Q: The target is an O-methyltransferase from Selenomonadaceae: METLLKEMEEYAAVRHVPIINEQERSAFCRIVQDFCPHRILEIGTAIGYSALLLARCAADDACVTTLERSEERAEQAQKYIARSPYASCIKIHVGDAGKLLQQENIRAGAPYDLVFIDAAKGQYPDYFAKALPLLADHAVLLADNVLFRGYVRSEQKIPHRYRTMVNRLREYLCLAAETPGCHTDILENGDGLAVTRWDRTAEASTTERGRNHAEKA

The starting minibinder is: MSPSEILAQLVALFSGFTFAARRFKSGELSEEALFGIFAQFEELYDILDEIPDEEADEVEEEFLEEFLTEEEKREFLDYLEEFDEYEEELEEE

Backbone model:
Amino acid sequence: METLLKEMEEYAAVRHVPIINEQERSAFCRIVQDFCPHRILEIGTAIGYSALLLARCAADDACVTTLERSEERAEQAQKYIARSPYASCIKIHVGDAGKLLQQENIRAGAPYDLVFIDAAKGQYPDYFAKALPLLADHAVLLADNVLFRGYVRSEQKIPHRYRTMVNRLREYLCLAAETPGCHTDILENGDGLAVTRWDRTAEASTTERGRNHAEKA
Amino acid sequence: MSPSEILAQLVALFSGFTFAARRFKSGELSEEALFGIFAQFEELYDILDEIPDEEADEVEEEFLEEFLTEEEKREFLDYLEEFDEYEEELEEE
């Protein structure tokens, strides 16, 4: 397993494929281990590096459903996953994640007790909205790179090429903080990992404290 | 460069992008060649950062909202993000 992961790290470096760095990997794996999920949904397979980490850190009987829009990247991920002890518990689906999340084969994998979002940042609010009805009664959503080099929290001018992405990430964080049933912490190592704990029974409750969070930003 | 000239160049580059994206999906164009088009978009975005914010905002909004469909805007923004990640990885070497 470690030899395979090292080979994937070397491949990612040569081909310029972003994967979780060593510092973020440790915190990510601890969260997954502590929650011990059984049914995982990943949005953004890339070459399968995080899918393998998810499978290794999850419950022994866990299943990983992972979504990738690039047929070529999905084929490479499948080759790496086939060489692992987790080949039978990881399923890759090729297509646009926004469309896949509404398909019956993905719904049949529900309820998911962990969702990991690590794909197109400009689509994070859409992924959140579409994943929410697929969650188990107690679940965790993880979203990577939510602070985007600090731009998301900056009061300084955002370069125009980043403006839409930053606005979408700000929208995501508002949704994760204000949606009834969600409790979100942000781990500020690297570009930020949002950790959202979901509890459906708490969703039924609405409090006046939620009304005042919009004025804090 | 005037706001209207920047807009005209963005629209022209986007027309080139739609053609190139088709060739990329068919396997006729490399990912690096597609990213070459996004390097040109980056240059125009750098010019937007040098003009008054109100004018730059109007140019960008008109480009994204009046000249692209919703599907085209989503695809454009996703590739722009992928190009940024690719460019950042090169700079770390």

How does it sit?

A: Binder helices 2 and 3 gather around the target's His160, with acidic side chains meeting nearby Lys157, Arg161 and Arg163. Helix 4 reaches the target's Lys121, Met165, Arg149 and His16. Every structure and effect on binding here comes from computation, not experiment. Each mutant is compared with the template, the best design so far.

Q: Would you expect Glu89Arg to destabilise the complex?

A: No, predicted stability stays about the same. Either side chain rests against the target's His16, suggesting that charge matters little at this spot on helix 4. The edit is not kept.

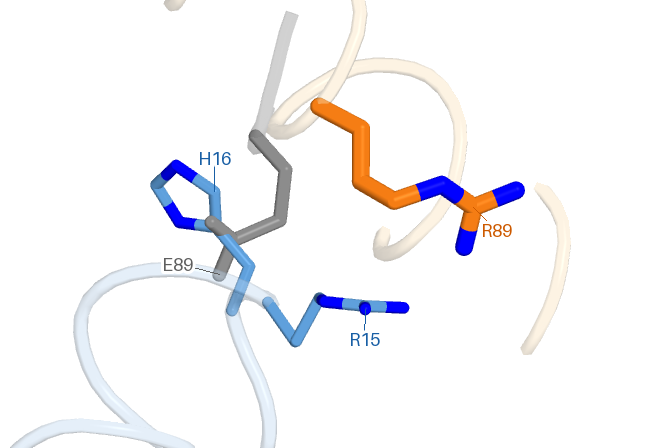
Glu89Arg near target Arg15 and His16, with the old binder overlaid on the new pose, the old side chain gray, the new orange and target residues blue. Here and below, any dashes link polar atoms that lie close in one sampled model; the text follows the consensus of the predictions, so the two can differ.

Q: Is binding diminished in the Glu42Tyr mutant?

A: No, it is predicted to be enhanced, and this becomes the template. The helix 2 position gives up its salt bridge to the target's Arg161 but still lies against that residue. An aromatic ring may suit arginine's flat surface better here than a carboxylate does.

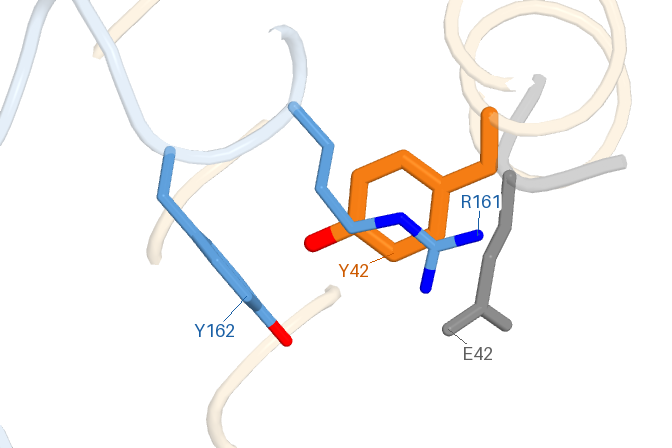
Glu42Tyr beside target Arg161 and Tyr162.

Q: Tighter or looser binding after Leu90Ala?

A: Neither, really, in the prediction, so the template stands. Leucine, late in helix 4, leans on the target's His16, while alanine only grazes it. That contact appears dispensable.

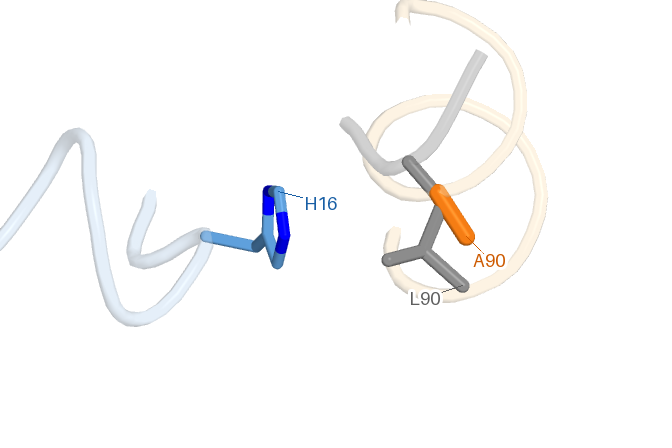
Leu90Ala beside target His16.

Q: Tell me if Glu81Asp compromises binding.

A: It doesn't; predicted binding strengthens, and the edit joins the template. In helix 4, aspartate keeps the salt bridge to the target's Lys121, the hydrogen bond to its backbone, and contact with Ala120 and Met165, though it no longer nestles against the lysine. Elsewhere, binder Asp53 and Glu65 gain salt bridges to target Arg163 and Arg168, while binder Glu71 loses its bridge to target Lys99. The shorter acid may let the binder settle more favorably.

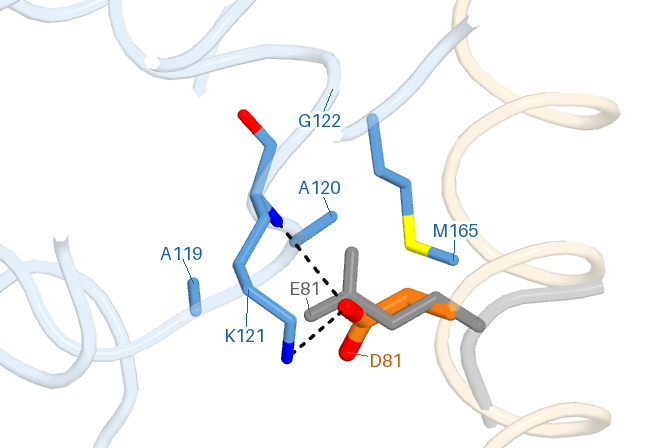
Glu81Asp among target Ala120, Lys121, Gly122 and Met165.

Q: What happens to binding if we go with Glu60Val?

A: It is predicted to be roughly unchanged, and the template stays. This helix 3 position loses its hydrogen bond to the target's Thr164, and valine merely brushes that residue and His160. The bond seems inessential.

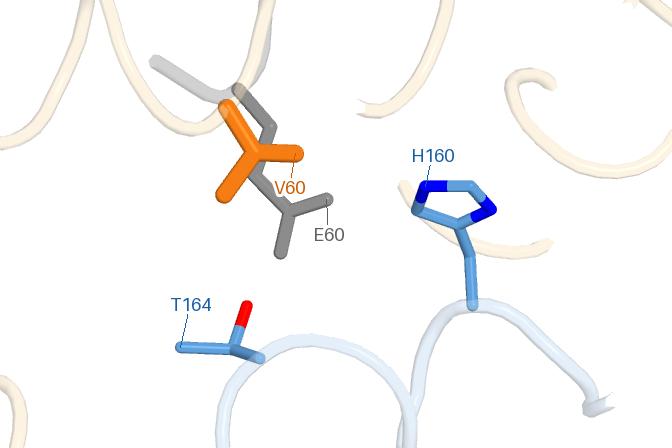
Glu60Val near target His160 and Thr164.

Q: Is the Leu48Ile mutant expected to keep, gain or lose binding?

A: It is expected to lose a great deal, so leucine stays. Both isomers touch the target's His160 from helix 2, but binder Asp57 loses its hydrogen bond to that histidine, and binder Leu80 leaves target Met165. Isoleucine branches closer to the backbone, which may disturb how the helices sit.

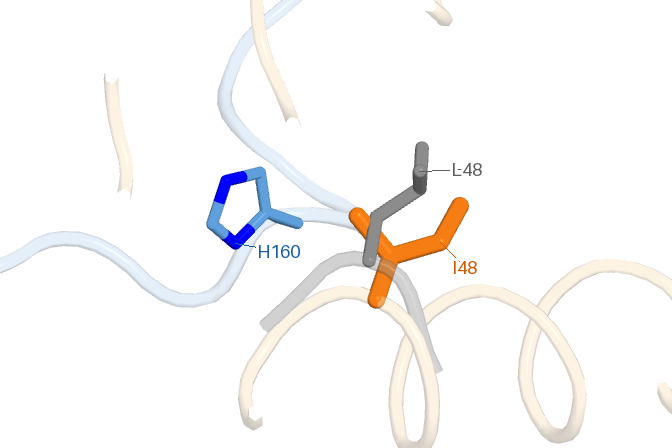
Leu48Ile beside target His160.

Q: Would you expect Asp53Phe/Leu64Arg/Asp78Lys/Leu80Ile to destabilise the complex?

A: Yes, severe destabilisation is predicted, and the set is dropped. The mutant cannot be placed reliably, so its contacts are unknown. In the template, Asp53 pairs with target Lys157 and Arg163, Asp78 pairs with target Arg69, Leu64 skims target Arg168, and Leu80 meets target Thr164 and Met165. Removing acids and adding positive charge plausibly clashes with this basic surface, but no single edit can be blamed.

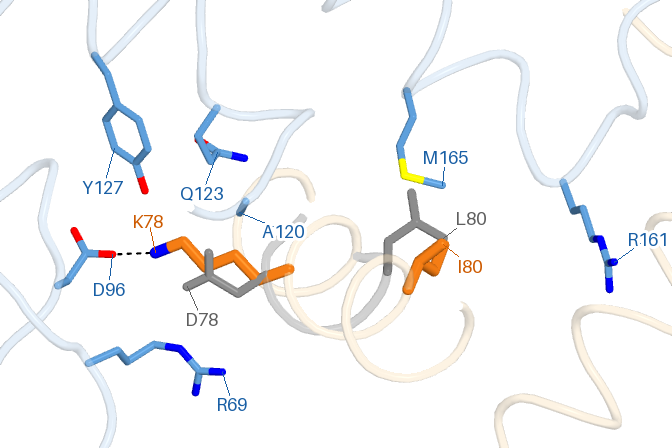
Asp78Lys and Leu80Ile with target Arg69, Asp96, Gln123 and Met165.

Q: Is binding diminished in the Glu60Leu mutant?

A: Yes, predicted binding is diminished, and the template stands. Leucine trades the hydrogen bond to target Thr164 for contact with target Arg163, while binder Asp46 loses its salt bridge to target Arg161 and binder Leu48 leaves target His160. Since valine is tolerated without that hydrogen bond, leucine's extra bulk is the likelier cause.

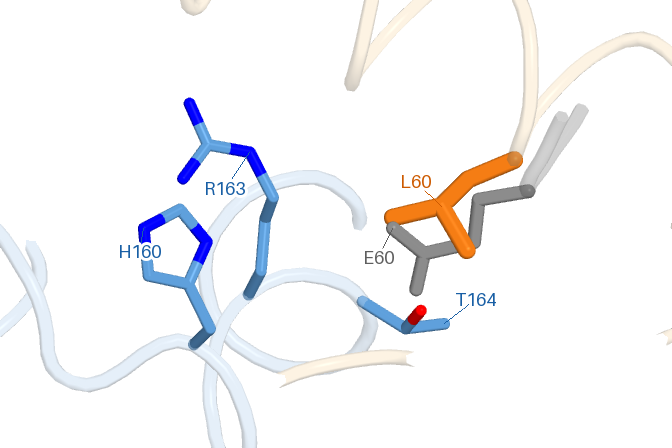
Glu60Leu near target His160, Arg163 and Thr164.

Q: Tighter or looser after Asp49Phe/Lys73Tyr/Leu77Trp/Glu88Trp?

A: Much looser, by prediction, with no dependable bound arrangement, so none is kept. In the template, Asp49 hydrogen-bonds to target His160, Lys73 sits near the like-charged target Arg168, Leu77 touches target Gly122 and Gln123, and Glu88 pairs with target Arg149. Large aromatics may crowd the interface while erasing polar links, though their separate effects are unknown.

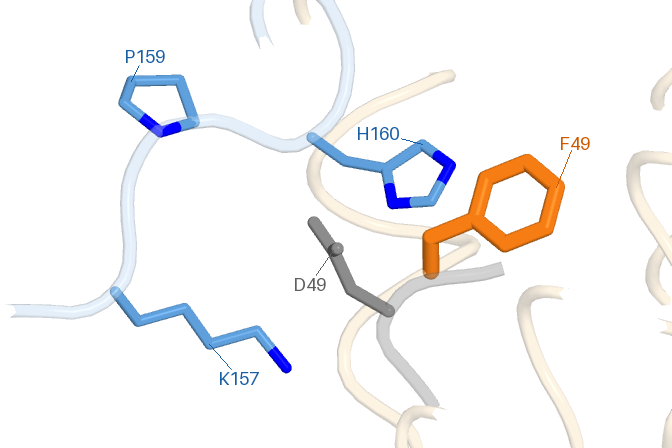
Asp49Phe with target Lys157, Pro159 and His160.

Q: Tell me if Glu89Ile compromises binding.

A: No, predicted binding is intact, at about the same level. Isoleucine extends the contact from the target's His16 to Val17 and Pro18, but binder Glu65 loses its salt bridge to target Arg168. Gains and losses may cancel, and the template is unchanged.

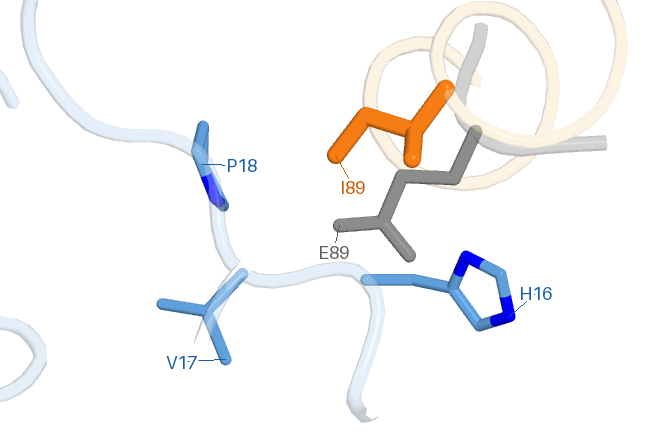
Glu89Ile near target His16, Val17 and Pro18, with the old binder overlaid on the new pose.

Q: What happens if we go with Asp53Glu/Asp57Glu/Asp84His/Glu89Leu?

A: Predicted binding improves, and all four enter the template. The longer helix 3 acids keep their salt bridges, Glu53 to target Lys157 and Arg163, and Glu57 to target Arg163. Hydrogen bonding to the side chain of target His160 passes from binder positions 49 and 57 to 53 and 60. Binder His84 replaces a salt bridge to target Arg149 with a backbone hydrogen bond, stays against target Phe148, and exchanges target Met165 for Tyr162. Binder Leu89 still meets target His16. Longer reach and aromatic packing may both help, but no edit is tested alone.

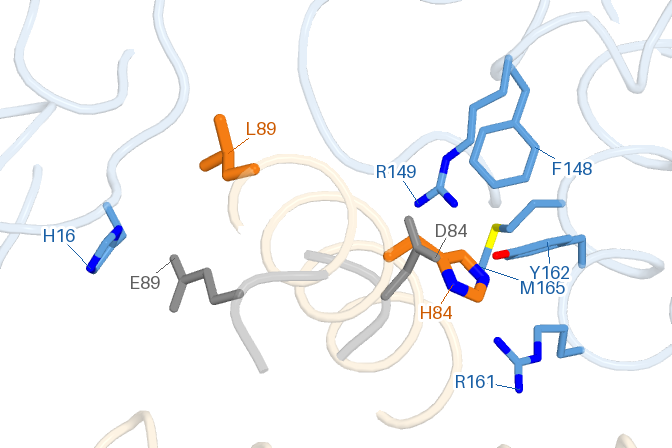
Asp84His and Glu89Leu with target His16, Phe148, Arg149 and Tyr162.

Q: On this template, is Leu90Ala expected to keep, gain or lose binding?

A: It is expected to keep it, with no clear gain, so the edit is left out. Leucine now has no lasting contact, and alanine scarcely reaches the target's His16. Binder Glu93 picks up a hydrogen bond to that histidine, to little apparent effect.

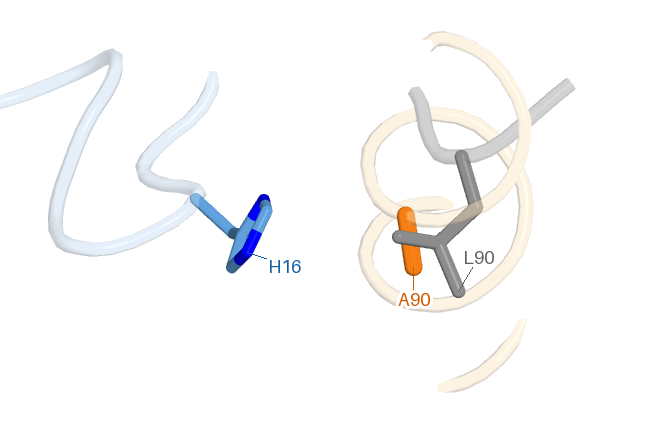
Leu90Ala near target His16.

Q: Would you expect Asp49Glu/Lys73Arg/Asp78Asn/Asp81Glu to destabilise the complex?

A: Yes, the predicted loss is large, and the template stands. Binder Glu49 exchanges contact with target Pro159 for a salt bridge to target Lys157. Binder Arg73 and Asn78 shed like-charge encounters with target Arg168 and Asp96, and binder Glu81 adds a hydrogen bond to the backbone of target Gly122. These mostly favorable-looking changes don't explain the result. However, binder Leu77 and Leu80 both leave target Met165, and the helpful shortening at position 81 is undone; either may contribute.

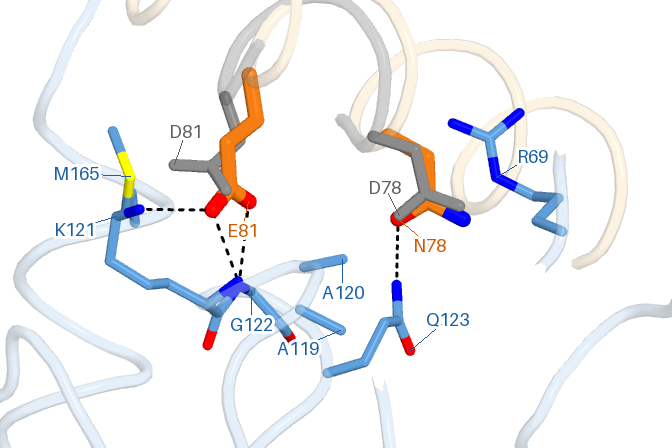
Asp81Glu and Asp78Asn with target Lys121, Gly122, Gln123 and Met165.

Q: Is binding diminished in the Tyr45Asn/Asp46Gln/Glu57Lys/Glu85Pro mutant?

A: Yes, sharply in the prediction, so it is set aside. Binder positions 46, 57 and 85 lose their salt bridges to target Arg161, Arg163 and Lys121, respectively. Binder Asn45 hydrogen-bonds to the backbone of target His160 but lacks tyrosine's contact with target Arg161. Proline may also distort helix 4, although these effects cannot be separated.

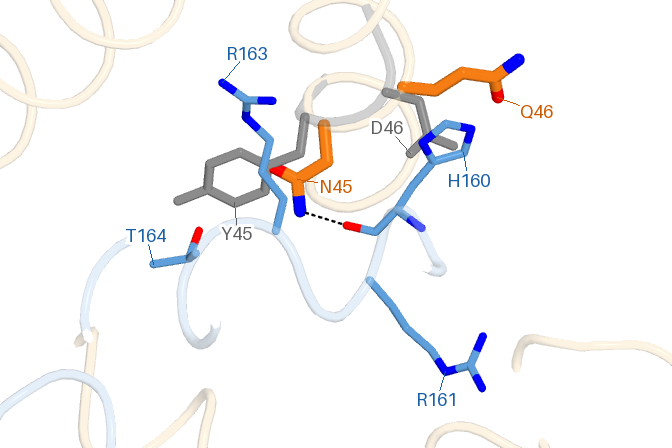
Tyr45Asn and Asp46Gln near target His160, Arg161 and Arg163, with the old binder overlaid on the new pose.

Q: Tighter or looser after Glu60Asp?

A: Looser, as modelled, so glutamate stays. It hydrogen-bonds to the target's His160, whereas aspartate finds no steady partner. Binder Glu53 also loses its links to target Lys157, His160 and Arg163. Given valine's tolerance on an earlier template, this wider disruption may matter more than the lost bond itself.

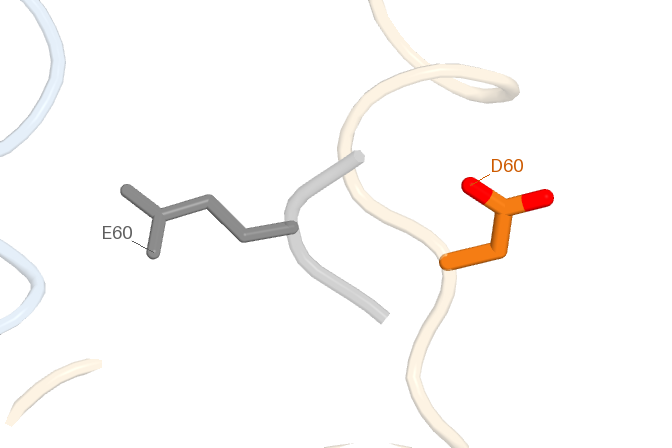
Glu60Asp, with no target residue close enough to be drawn.

Q: Which design comes out best overall?

A: The one carrying Glu42Tyr/Asp53Glu/Asp57Glu/Glu81Asp/Asp84His/Glu89Leu. It is predicted to bind far better than the start, and its interface is modelled with confidence.

Its sequence is: MSPSEILAQLVALFSGFTFAARRFKSGELSEEALFGIFAQFYELYDILDEIPEEEAEEVEEEFLEEFLTEEEKREFLDYLDEFHEYEELLEEE

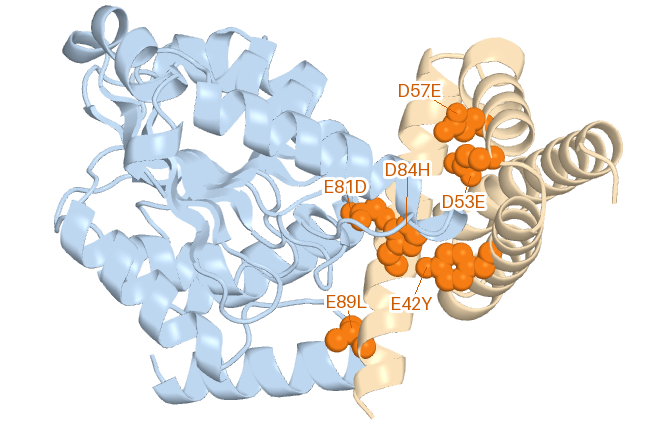
The final complex, with the target pale blue, the binder pale orange and side chains that differ from the start as orange spheres.

Q: What does this target want from a binder?

A: The predictions favor acids of suitable length facing its basic residues, supported by close packing. Around target Lys157 to Arg163, that means binder tyrosines at 42 and 45, leucine at 48, aspartates at 46 and 49, and glutamates at 53, 57 and 60. On helix 4, they favor Asp81 and Glu85 at target Lys121, Leu77 and Leu80 against target Met165, and His84 beside target Phe148 and Tyr162. Single edits support the choices at 42, 48, 60 and 81; the others rest on contacts and grouped edits.

Binder positions 89 and 90 appear forgiving. The predictions disfavor isoleucine at 48, leucine or aspartate at 60, and combinations that replace interface acids with positive charges, bulky aromatics or proline. Even conservative swaps can be costly, apparently when they loosen the fit around the target's His160 or Met165.